# Nanobody substitutions against a DUF4288 domain protein

Target, a DUF4288 domain-containing protein from Pseudomonadota: MSGRYLLWAEVQQWKAKRTTMSNSWCYLLTRYGEEKGKPTRDEISAAIKELYEENLPGMTEGDYEEHGAGSLRYGYDDGPMYVLEITRHGTARLEEWADQDYEIELCPVKEAEALSQEKAALLWEHLAAGEIEAVRLYFQMP

Starting nanobody (VHH): DVQLQASGGGSVQAGGSLRLSCVASQNISSFRVTGWYRQVPGSQRERVALIHRRFIIYAGSVEGRFTISRDNAKNSIYLQMNNLKPEDSAVYYCRAMEGPNYWGQGTQVTVSS

Structure prediction before any mutation:
Amino acid sequence: MSGRYLLWAEVQQWKAKRTTMSNSWCYLLTRYGEEKGKPTRDEISAAIKELYEENLPGMTEGDYEEHGAGSLRYGYDDGPMYVLEITRHGTARLEEWADQDYEIELCPVKEAEALSQEKAALLWEHLAAGEIEAVRLYFQMP
Amino acid sequence: DVQLQASGGGSVQAGGSLRLSCVASQNISSFRVTGWYRQVPGSQRERVALIHRRFIIYAGSVEGRFTISRDNAKNSIYLQMNNLKPEDSAVYYCRAMEGPNYWGQGTQVTVSS
């Protein structure tokens, strides 16, 4: 038990070093290909609405399938990055990379299904704030 | 095991264009990352362009001049290189990742001033 506590403390210290705001970046890519640097809460909410409330005139099912997901990427200069994709079907995929070139994956991809619109927005808000542990905890729940 | 065959390199004068191709031995739709890298002898291999899901990322030195694309029907990854400069001279390697990384054998690009 003590060894697990010490490892936990070491992990928390590593995470604290990587969450300094002066060295972080964040990009939201909407389902329609707009990129928004350091997106606001309102921009995140709007991007999620586009995924869940498919109400554009003239769009077919095939058009929505072609543009079927958005993603939010959060990372640090010369550090890890985290990529959270959310699809029009409420499926989420979390990828964690040790680098910004997609060379070393820190853990297997985490997936979740049936996300509500509110939960999807919350997860992107957490990630945009650098709160990776909050995002990870969601994927650990049954 | 995945095999990648790179081609399309050659010699060209500065300002010219080349198109690199990389053909995979299997369906590329499952690859999570596809890209092009380059290496000058004595230097580390550097990223030129890559595709990860819906993100396309370019090295700053090639942005606006190079375009990466893929054609799943042909199991191919392309790099269109326009307005080539002498500093673009290198061996170009394609990359594909499903879980392990796979690399092409490289194709030489030589740009003369």
């Amino acid at each position: 038990m003590s060894g697990r506590y010490l490892l936990w403390a070491e992990v928390q210290q590593w995470k604290a070093k990587r969450t300094t705001m002066s060295n972080s970046w964040c990009y939201l890519l909407t389902r329609y290909g707009e990129e928004k640097g350091k997106p606001t809460r309102d921009e995140i909410s709007a991007a999620i609405k586009e995924l869940y409330e498919e109400n554009l005139p003239g769009m077919t099912e095939g058009d929505y399938e072609e543009h079927g997901a958005g993603s939010l990427r959060y990372g640090y200069d010369d550090g890890p990055m985290y990529v959270l994709e959310i699809t029009r079907h409420g499926t989420a995929r979390l990828e964690e990379w040790a680098d910004q070139d997609y060379e070393i994956e820190l853990c297997p991809v985490k997936e979740a299904e049936a996300l509500s619109q509110e939960k999807a927005a919350l997860l992107w808000e957490h990630l945009a704030a650098g709160e990776i542990e909050a995002v990870r905890l969601y994927f650990q729940m049954p | 095991d995945v095999q990648l065959q790179a081609s399309g390199g050659g010699s060209v004068q500065a300002g010219g264009s080349l198109r690199l191709s990389c053909v995979a031995s299997q369906n590329i739709s499952s690859f999570r990352v596809t890209g092009w890298y380059r290496q000058v002898p004595g230097s580390q291999r550097e990223r030129v362009a890559l595709i990860h899901r819906r993100f396309i990322i370019y090295a700053g030195s090639v942005e606006g001049r190079f375009t990466i694309s893929r054609d799943n029907a042909k199991n191919s990854i392309y790099l269109q290189m326009n307005n080539l400069k002498p500093e673009d001279s290198a061996v170009y390697y394609c990359r594909a990742m499903e879980g392990p990384n796979y690399w092409g054998q490289g194709t030489q690009v030589t740009v003369s001033s």

The site combined strand residues, including the target's L29, R73, E85, R93, E95 and W97, with a loop carrying D101, Y102 and E105. The nanobody met it mainly through CDR2, with further contacts from CDR1, CDR3 and the framework. Numbering is sequential along each chain.

All structures and binding outcomes came from a computer model, not from measurement. Each round was compared with the reference, the best design up to that point, and substitutions were kept only where stated. Substituted residues are the binder's, and the partners they touch are the target's.

## Round 1: G99D

G99, in CDR3, had no steady contact with the target. With aspartate there, computed binding went up, and the variant became the reference. D99 found no steady partner either, although the binder's H52 gained hydrogen bonds to the target's R73 and contact with V83. The contacts did not explain how the gain arose.

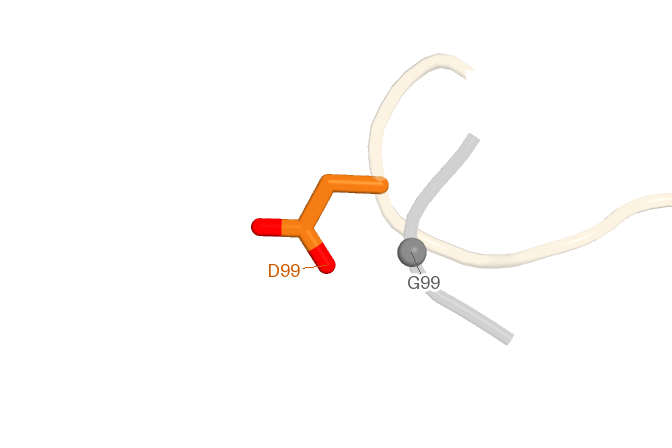
G99D, with no target residue near enough to draw; close-ups show the old side chain in gray, the new in orange and target residues in blue. Each close-up shows one of several predicted models, with close polar atoms joined by dashes; the discussion ignores those that don't recur across predictions.

## Round 2: R54Q and M97H

In CDR2, R54 hydrogen-bonded to the backbone of R31 and A69, while M97 in CDR3 lay against the target's W97 and E105. Predicted affinity was essentially unchanged. Q54 only grazed the stretch from E65 to A69, whereas H97 touched R4 and W97 and hydrogen-bonded to E105. A loss at one position may have offset a gain at the other.

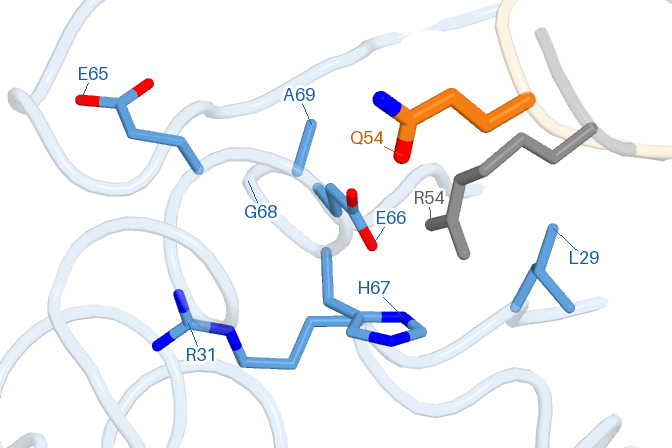
R54Q with the target's L29, R31 and E65 through A69.

## Round 3: L50A and R53E

Both positions lay in CDR2. L50 rested against Y102, and R53 formed salt bridges with E85 and E95, close to the positive R93. The modelled interaction got weaker. A50 lost contact, and E53 put a negative charge beside the glutamates. Repulsion was a plausible cause, though neither substitution was tested alone.

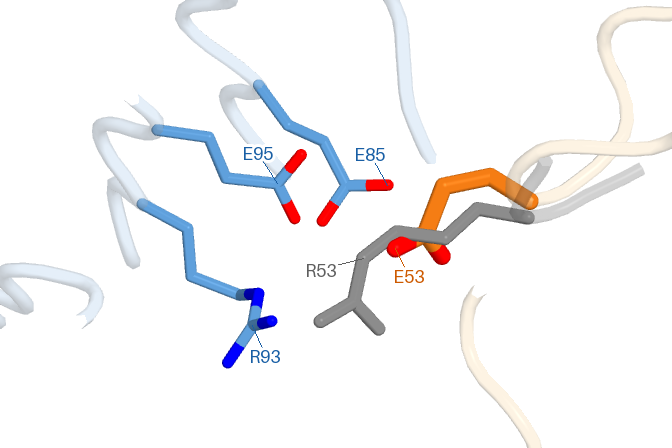
R53E near the target's E85, R93 and E95, with the old binder laid onto the new pose.

## Round 4: F55E

F55, in CDR2, lay against L29, E35 and R73. Glutamate left computed binding about level. E55 kept only L29, and the binder's H52 lost its hydrogen bonds to R73. New contacts elsewhere, such as the binder's R32 with the target's V109, may have compensated.

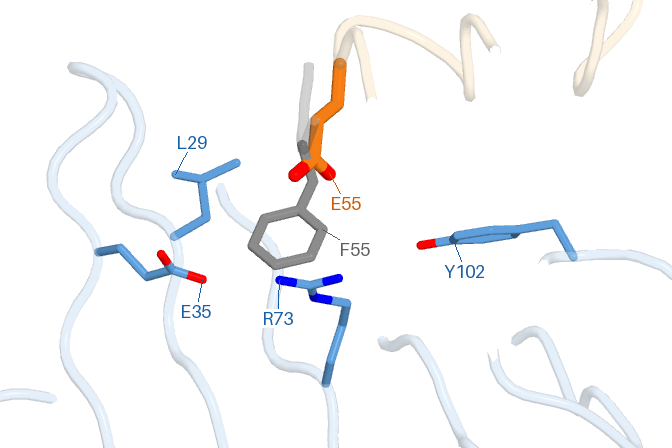
F55E among the target's L29, E35, R73 and Y102.

## Round 5: R53K and I57R

R53 bridged to E85 and E95 near R93, and I57, also in CDR2, touched Y102. The pair was expected to enhance affinity and was carried forward as the new reference, alongside G99D.

K53 kept the salt bridges without the close approach to R93. R57 lay against Y27 and formed a salt bridge with E35, and the binder's F55 also reached Y27. Better charge matching probably helped, but the credit could not be divided between the substitutions.

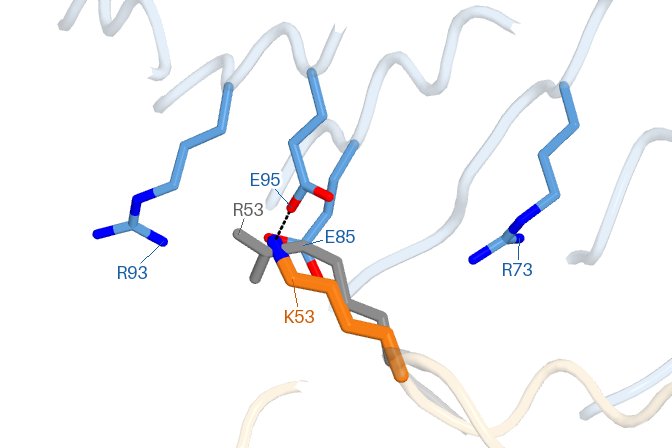
R53K with the target's R73, E85, R93 and E95.

## Round 6: R54W

R54 now touched L29 and hydrogen-bonded to the backbone of T30 and A69. With tryptophan, computed binding went down sharply. W54 lay against L29, A69 and G70 without those hydrogen bonds, and the binder's K53 lost its salt bridge to E95. The rigid ring apparently could not replace a flexible hydrogen-bond donor.

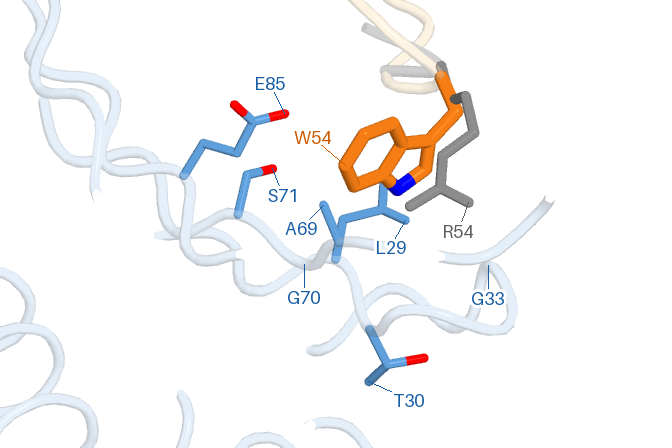
R54W near the target's L29, T30, A69 and G70.

## Round 7: R32Y and F55I

R32, in CDR1, formed salt bridges with E95 and E105 and lay against W97. F55 contacted Y27, L29, E35 and R73. The variant was far less likely to bind, by the model, which could not place it reliably. Losing the charge, the flat phenyl ring or both could have been responsible.

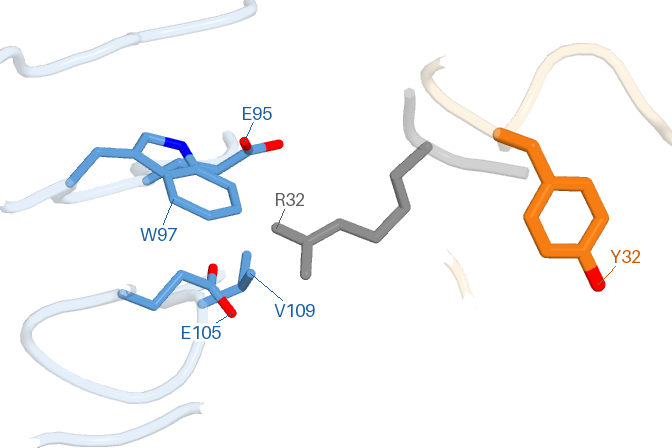
R32Y with the target's E95, W97, E105 and V109, the variant laid onto the earlier design's pose.

## Round 8: L50R

L50 sat against D101 and Y102. Arginine was expected to reduce affinity greatly, and no dependable pose emerged. Although the acidic D101 might seem a natural partner, the long side chain may have crowded the loop or repelled the binder's own R47, which already paired with D101.

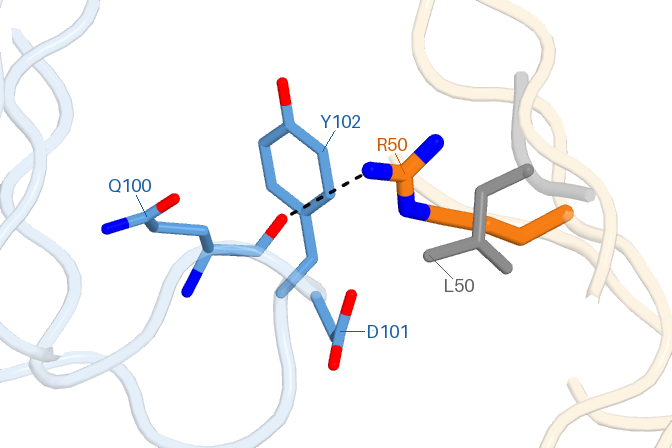
L50R beside the target's Q100, D101 and Y102.

## Round 9: H52R

H52, in CDR2, hydrogen-bonded to R73 and E95 and nestled against V83 and Y102. The arginine variant was expected to be a much weaker binder. Its placement was too uncertain to read contacts from, but a long cation probably fitted poorly so near R73.

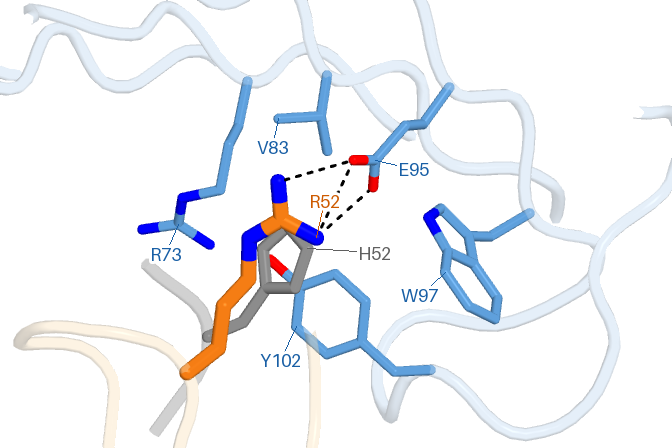
H52R among the target's R73, V83, E95, W97 and Y102.

## Round 10: R32K and F55V

R32 spanned E95, W97 and E105, while F55 covered Y27, L29, E35 and R73. The modelled interaction became much weaker. K32 retained only the salt bridge to E105, V55 touched only R73, and the binder's H52 lost its hold on R73 and V83. Preserving charge and hydrophobicity seemed insufficient, though the two effects could not be separated.

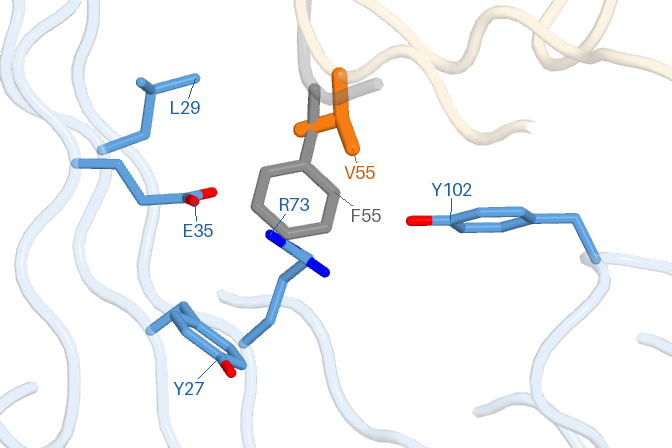
F55V with the target's Y27, L29, E35, R73 and Y102.

## Round 11: H52K

H52 linked R73 and E95 while touching V83 and Y102. With lysine, computed binding dropped steeply, and the model settled on no reliable arrangement. Together with H52R, this suggested that the spot suited a compact ring able to donate and accept hydrogen bonds better than a long positive chain.

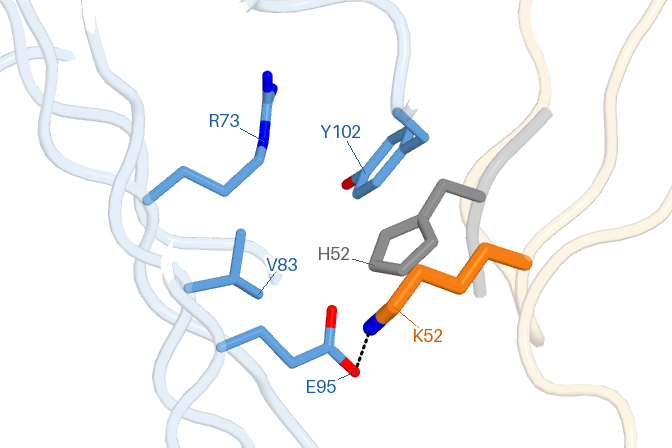
H52K among the target's R73, V83, E95 and Y102.

## Round 12: F55R

The F55 ring lay across Y27, L29, E35 and R73. Arginine made the design far less likely to bind, by the model, and left its pose unresolved. A positive charge between the target's R73 and the binder's R57 may have been costly, whereas the negative E55 had been tolerated on the earlier reference.

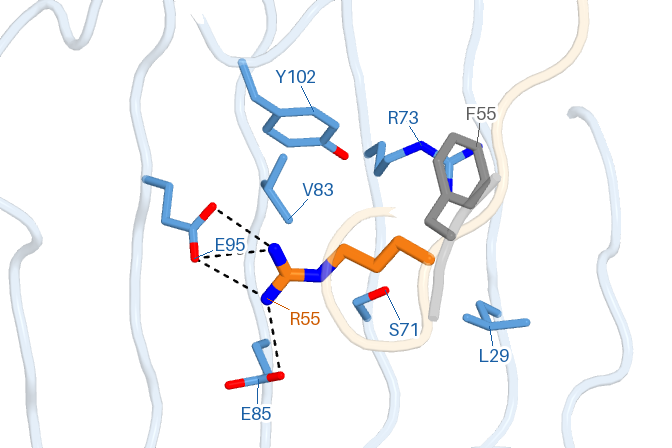
F55R near the target's L29, R73, V83, E85, E95 and Y102.

## Round 13: L50D

L50 contacted D101 and Y102. Aspartate was expected to leave affinity about the same. D50 gave up that packing and sat near the like-charged D101, while the binder's R57 gained a hydrogen bond to the backbone of the target's Q100. Leucine therefore appeared dispensable, and the trouble with L50R more likely came from length or positive charge.

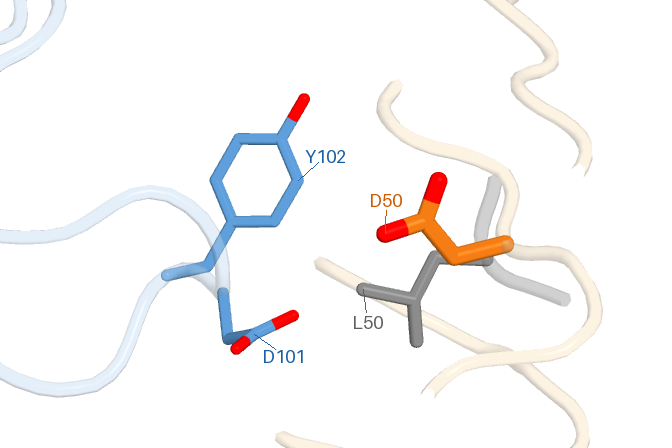
L50D beside the target's D101 and Y102.

## Round 14: F55D

F55 touched Y27, L29, E35 and R73. With aspartate, the modelled interaction weakened. D55 formed a salt bridge with R73 and a hydrogen bond to Y102, but lost the ring's other partners, and the binder's K53 parted from E95. Unlike the longer E55, it did not reach L29, which may have mattered, although the two were tested on different references.

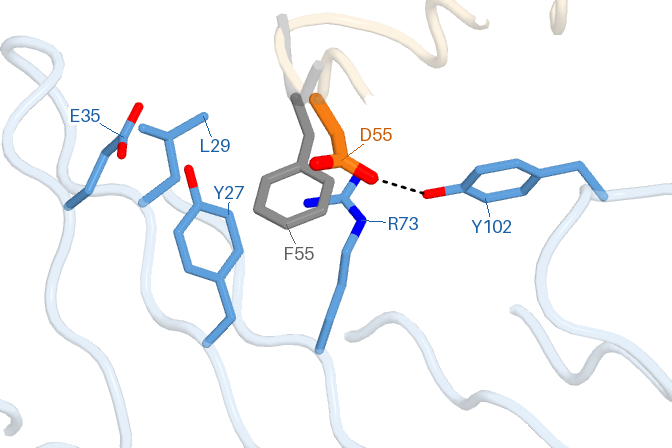
F55D with the target's Y27, L29, E35, R73 and Y102.

## Round 15: V33I and F55L

V33, in CDR1, rested against Y102, and F55 occupied its patch from Y27 to R73. Computed binding went down by a large margin. I33 still touched Y102, but L55 kept only L29, and the pose shifted, bringing new framework contacts with the target's D101 and E103. Either substitution could have displaced the binder.

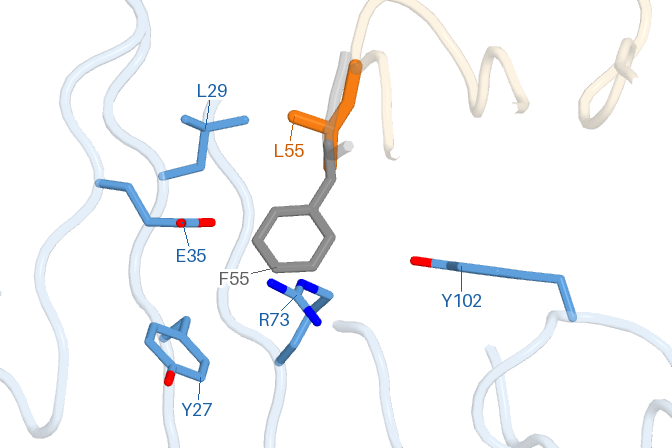
F55L with the target's Y27, L29, E35, R73 and Y102.

## Round 16: R32P and L50A

R32 engaged E95, E105 and W97, and L50 touched D101 and Y102. This variant was expected to be a far weaker binder and could not be placed with confidence. Proline removes the charge and constrains the backbone, making it a plausible cause, but the alanine's share remained unknown.

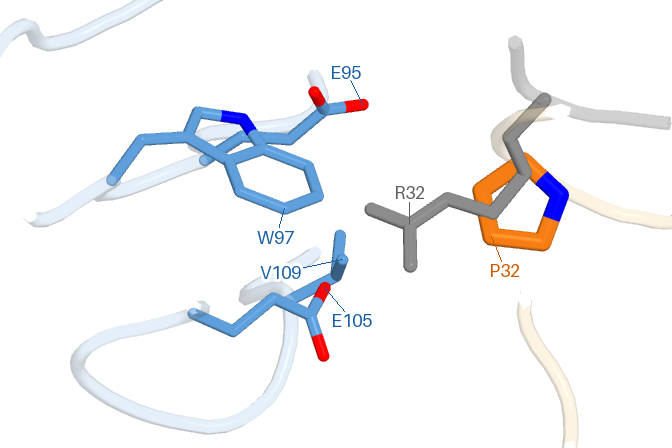
R32P near the target's E95, W97, E105 and V109.

## Round 17: F55S and D99N

F55 lay against Y27, L29, E35 and R73, and in this reference D99 formed a salt bridge with the target's helical R4. The pair was expected to reduce affinity. S55 merely brushed R73, and N99 hydrogen-bonded to E105 instead of pairing with R4. Lost packing and lost charge pairing may both have contributed.

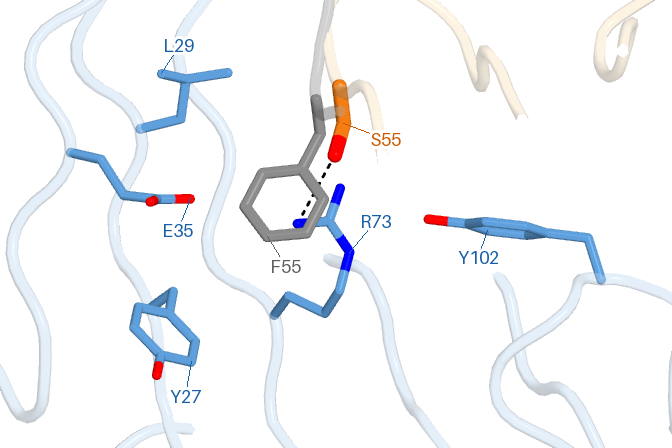
F55S with the target's Y27, L29, E35, R73 and Y102.

## Round 18: R54V

R54 touched L29 and bonded to the backbone of T30 and A69. Valine made the modelled interaction much weaker, with no trustworthy pose. Its side chain cannot form hydrogen bonds. Given the results with tryptophan and, alongside M97H, glutamine, the position seemed to prefer a long, flexible, polar residue.

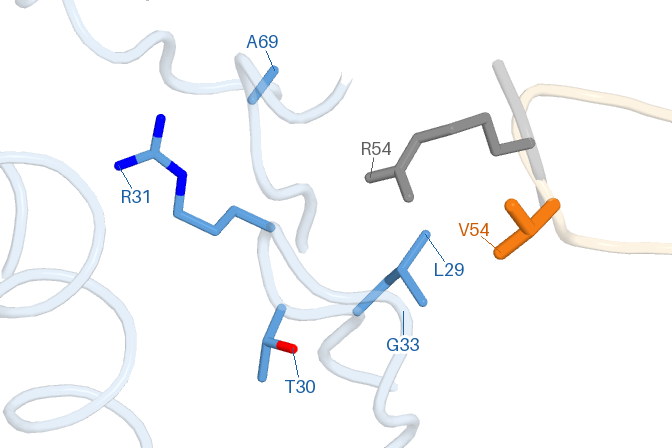
R54V near the target's L29, T30, R31, G33 and A69.

## What the predictions favor

The best design overall was the round 5 reference, carrying R53K, I57R and G99D. It was expected to be a much stronger binder than the start, with moderate confidence in its modelled interface.

Final nanobody: DVQLQASGGGSVQAGGSLRLSCVASQNISSFRVTGWYRQVPGSQRERVALIHKRFIRYAGSVEGRFTISRDNAKNSIYLQMNNLKPEDSAVYYCRAMEDPNYWGQGTQVTVSS

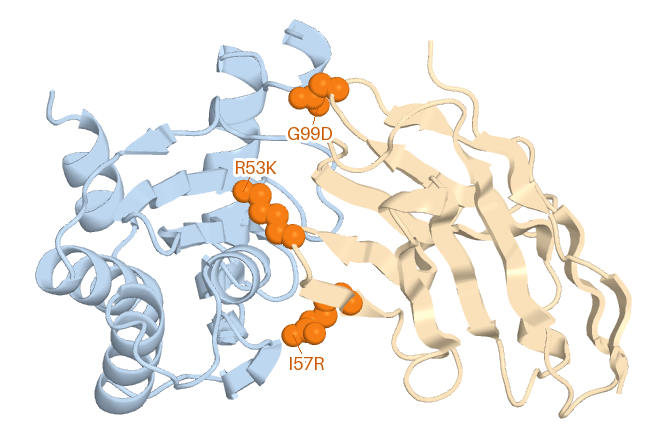
The final complex, with the target in pale blue, the binder in pale orange and the side chains that differ from the start as orange spheres.

The predictions favored positive binder residues facing the target's acids: R32 at E95 and E105, K53 at E85 and E95, R57 at E35, and R47 at D101. The binder's D99 supplied the opposite charge for the target's R4, while its R95 held the backbone of D101 and Y102. Support for R32, K53 and R57 came from paired substitutions, and R47 and R95 were never varied.

In CDR2, the model preferred a compact histidine at 52, a flexible hydrogen-bond donor at 54, and phenylalanine at 55 across the target's Y27, L29 and R73, though glutamate there was tolerated on an earlier reference. Position 50 accepted leucine or aspartate. The predictions argued against long cations at 50, 52 and 55, tryptophan or valine at 54, and aspartate at 55. Less directly, they disfavored an acid at 53, replacing R32, and swapping the ring at 55 for an aliphatic side chain or serine.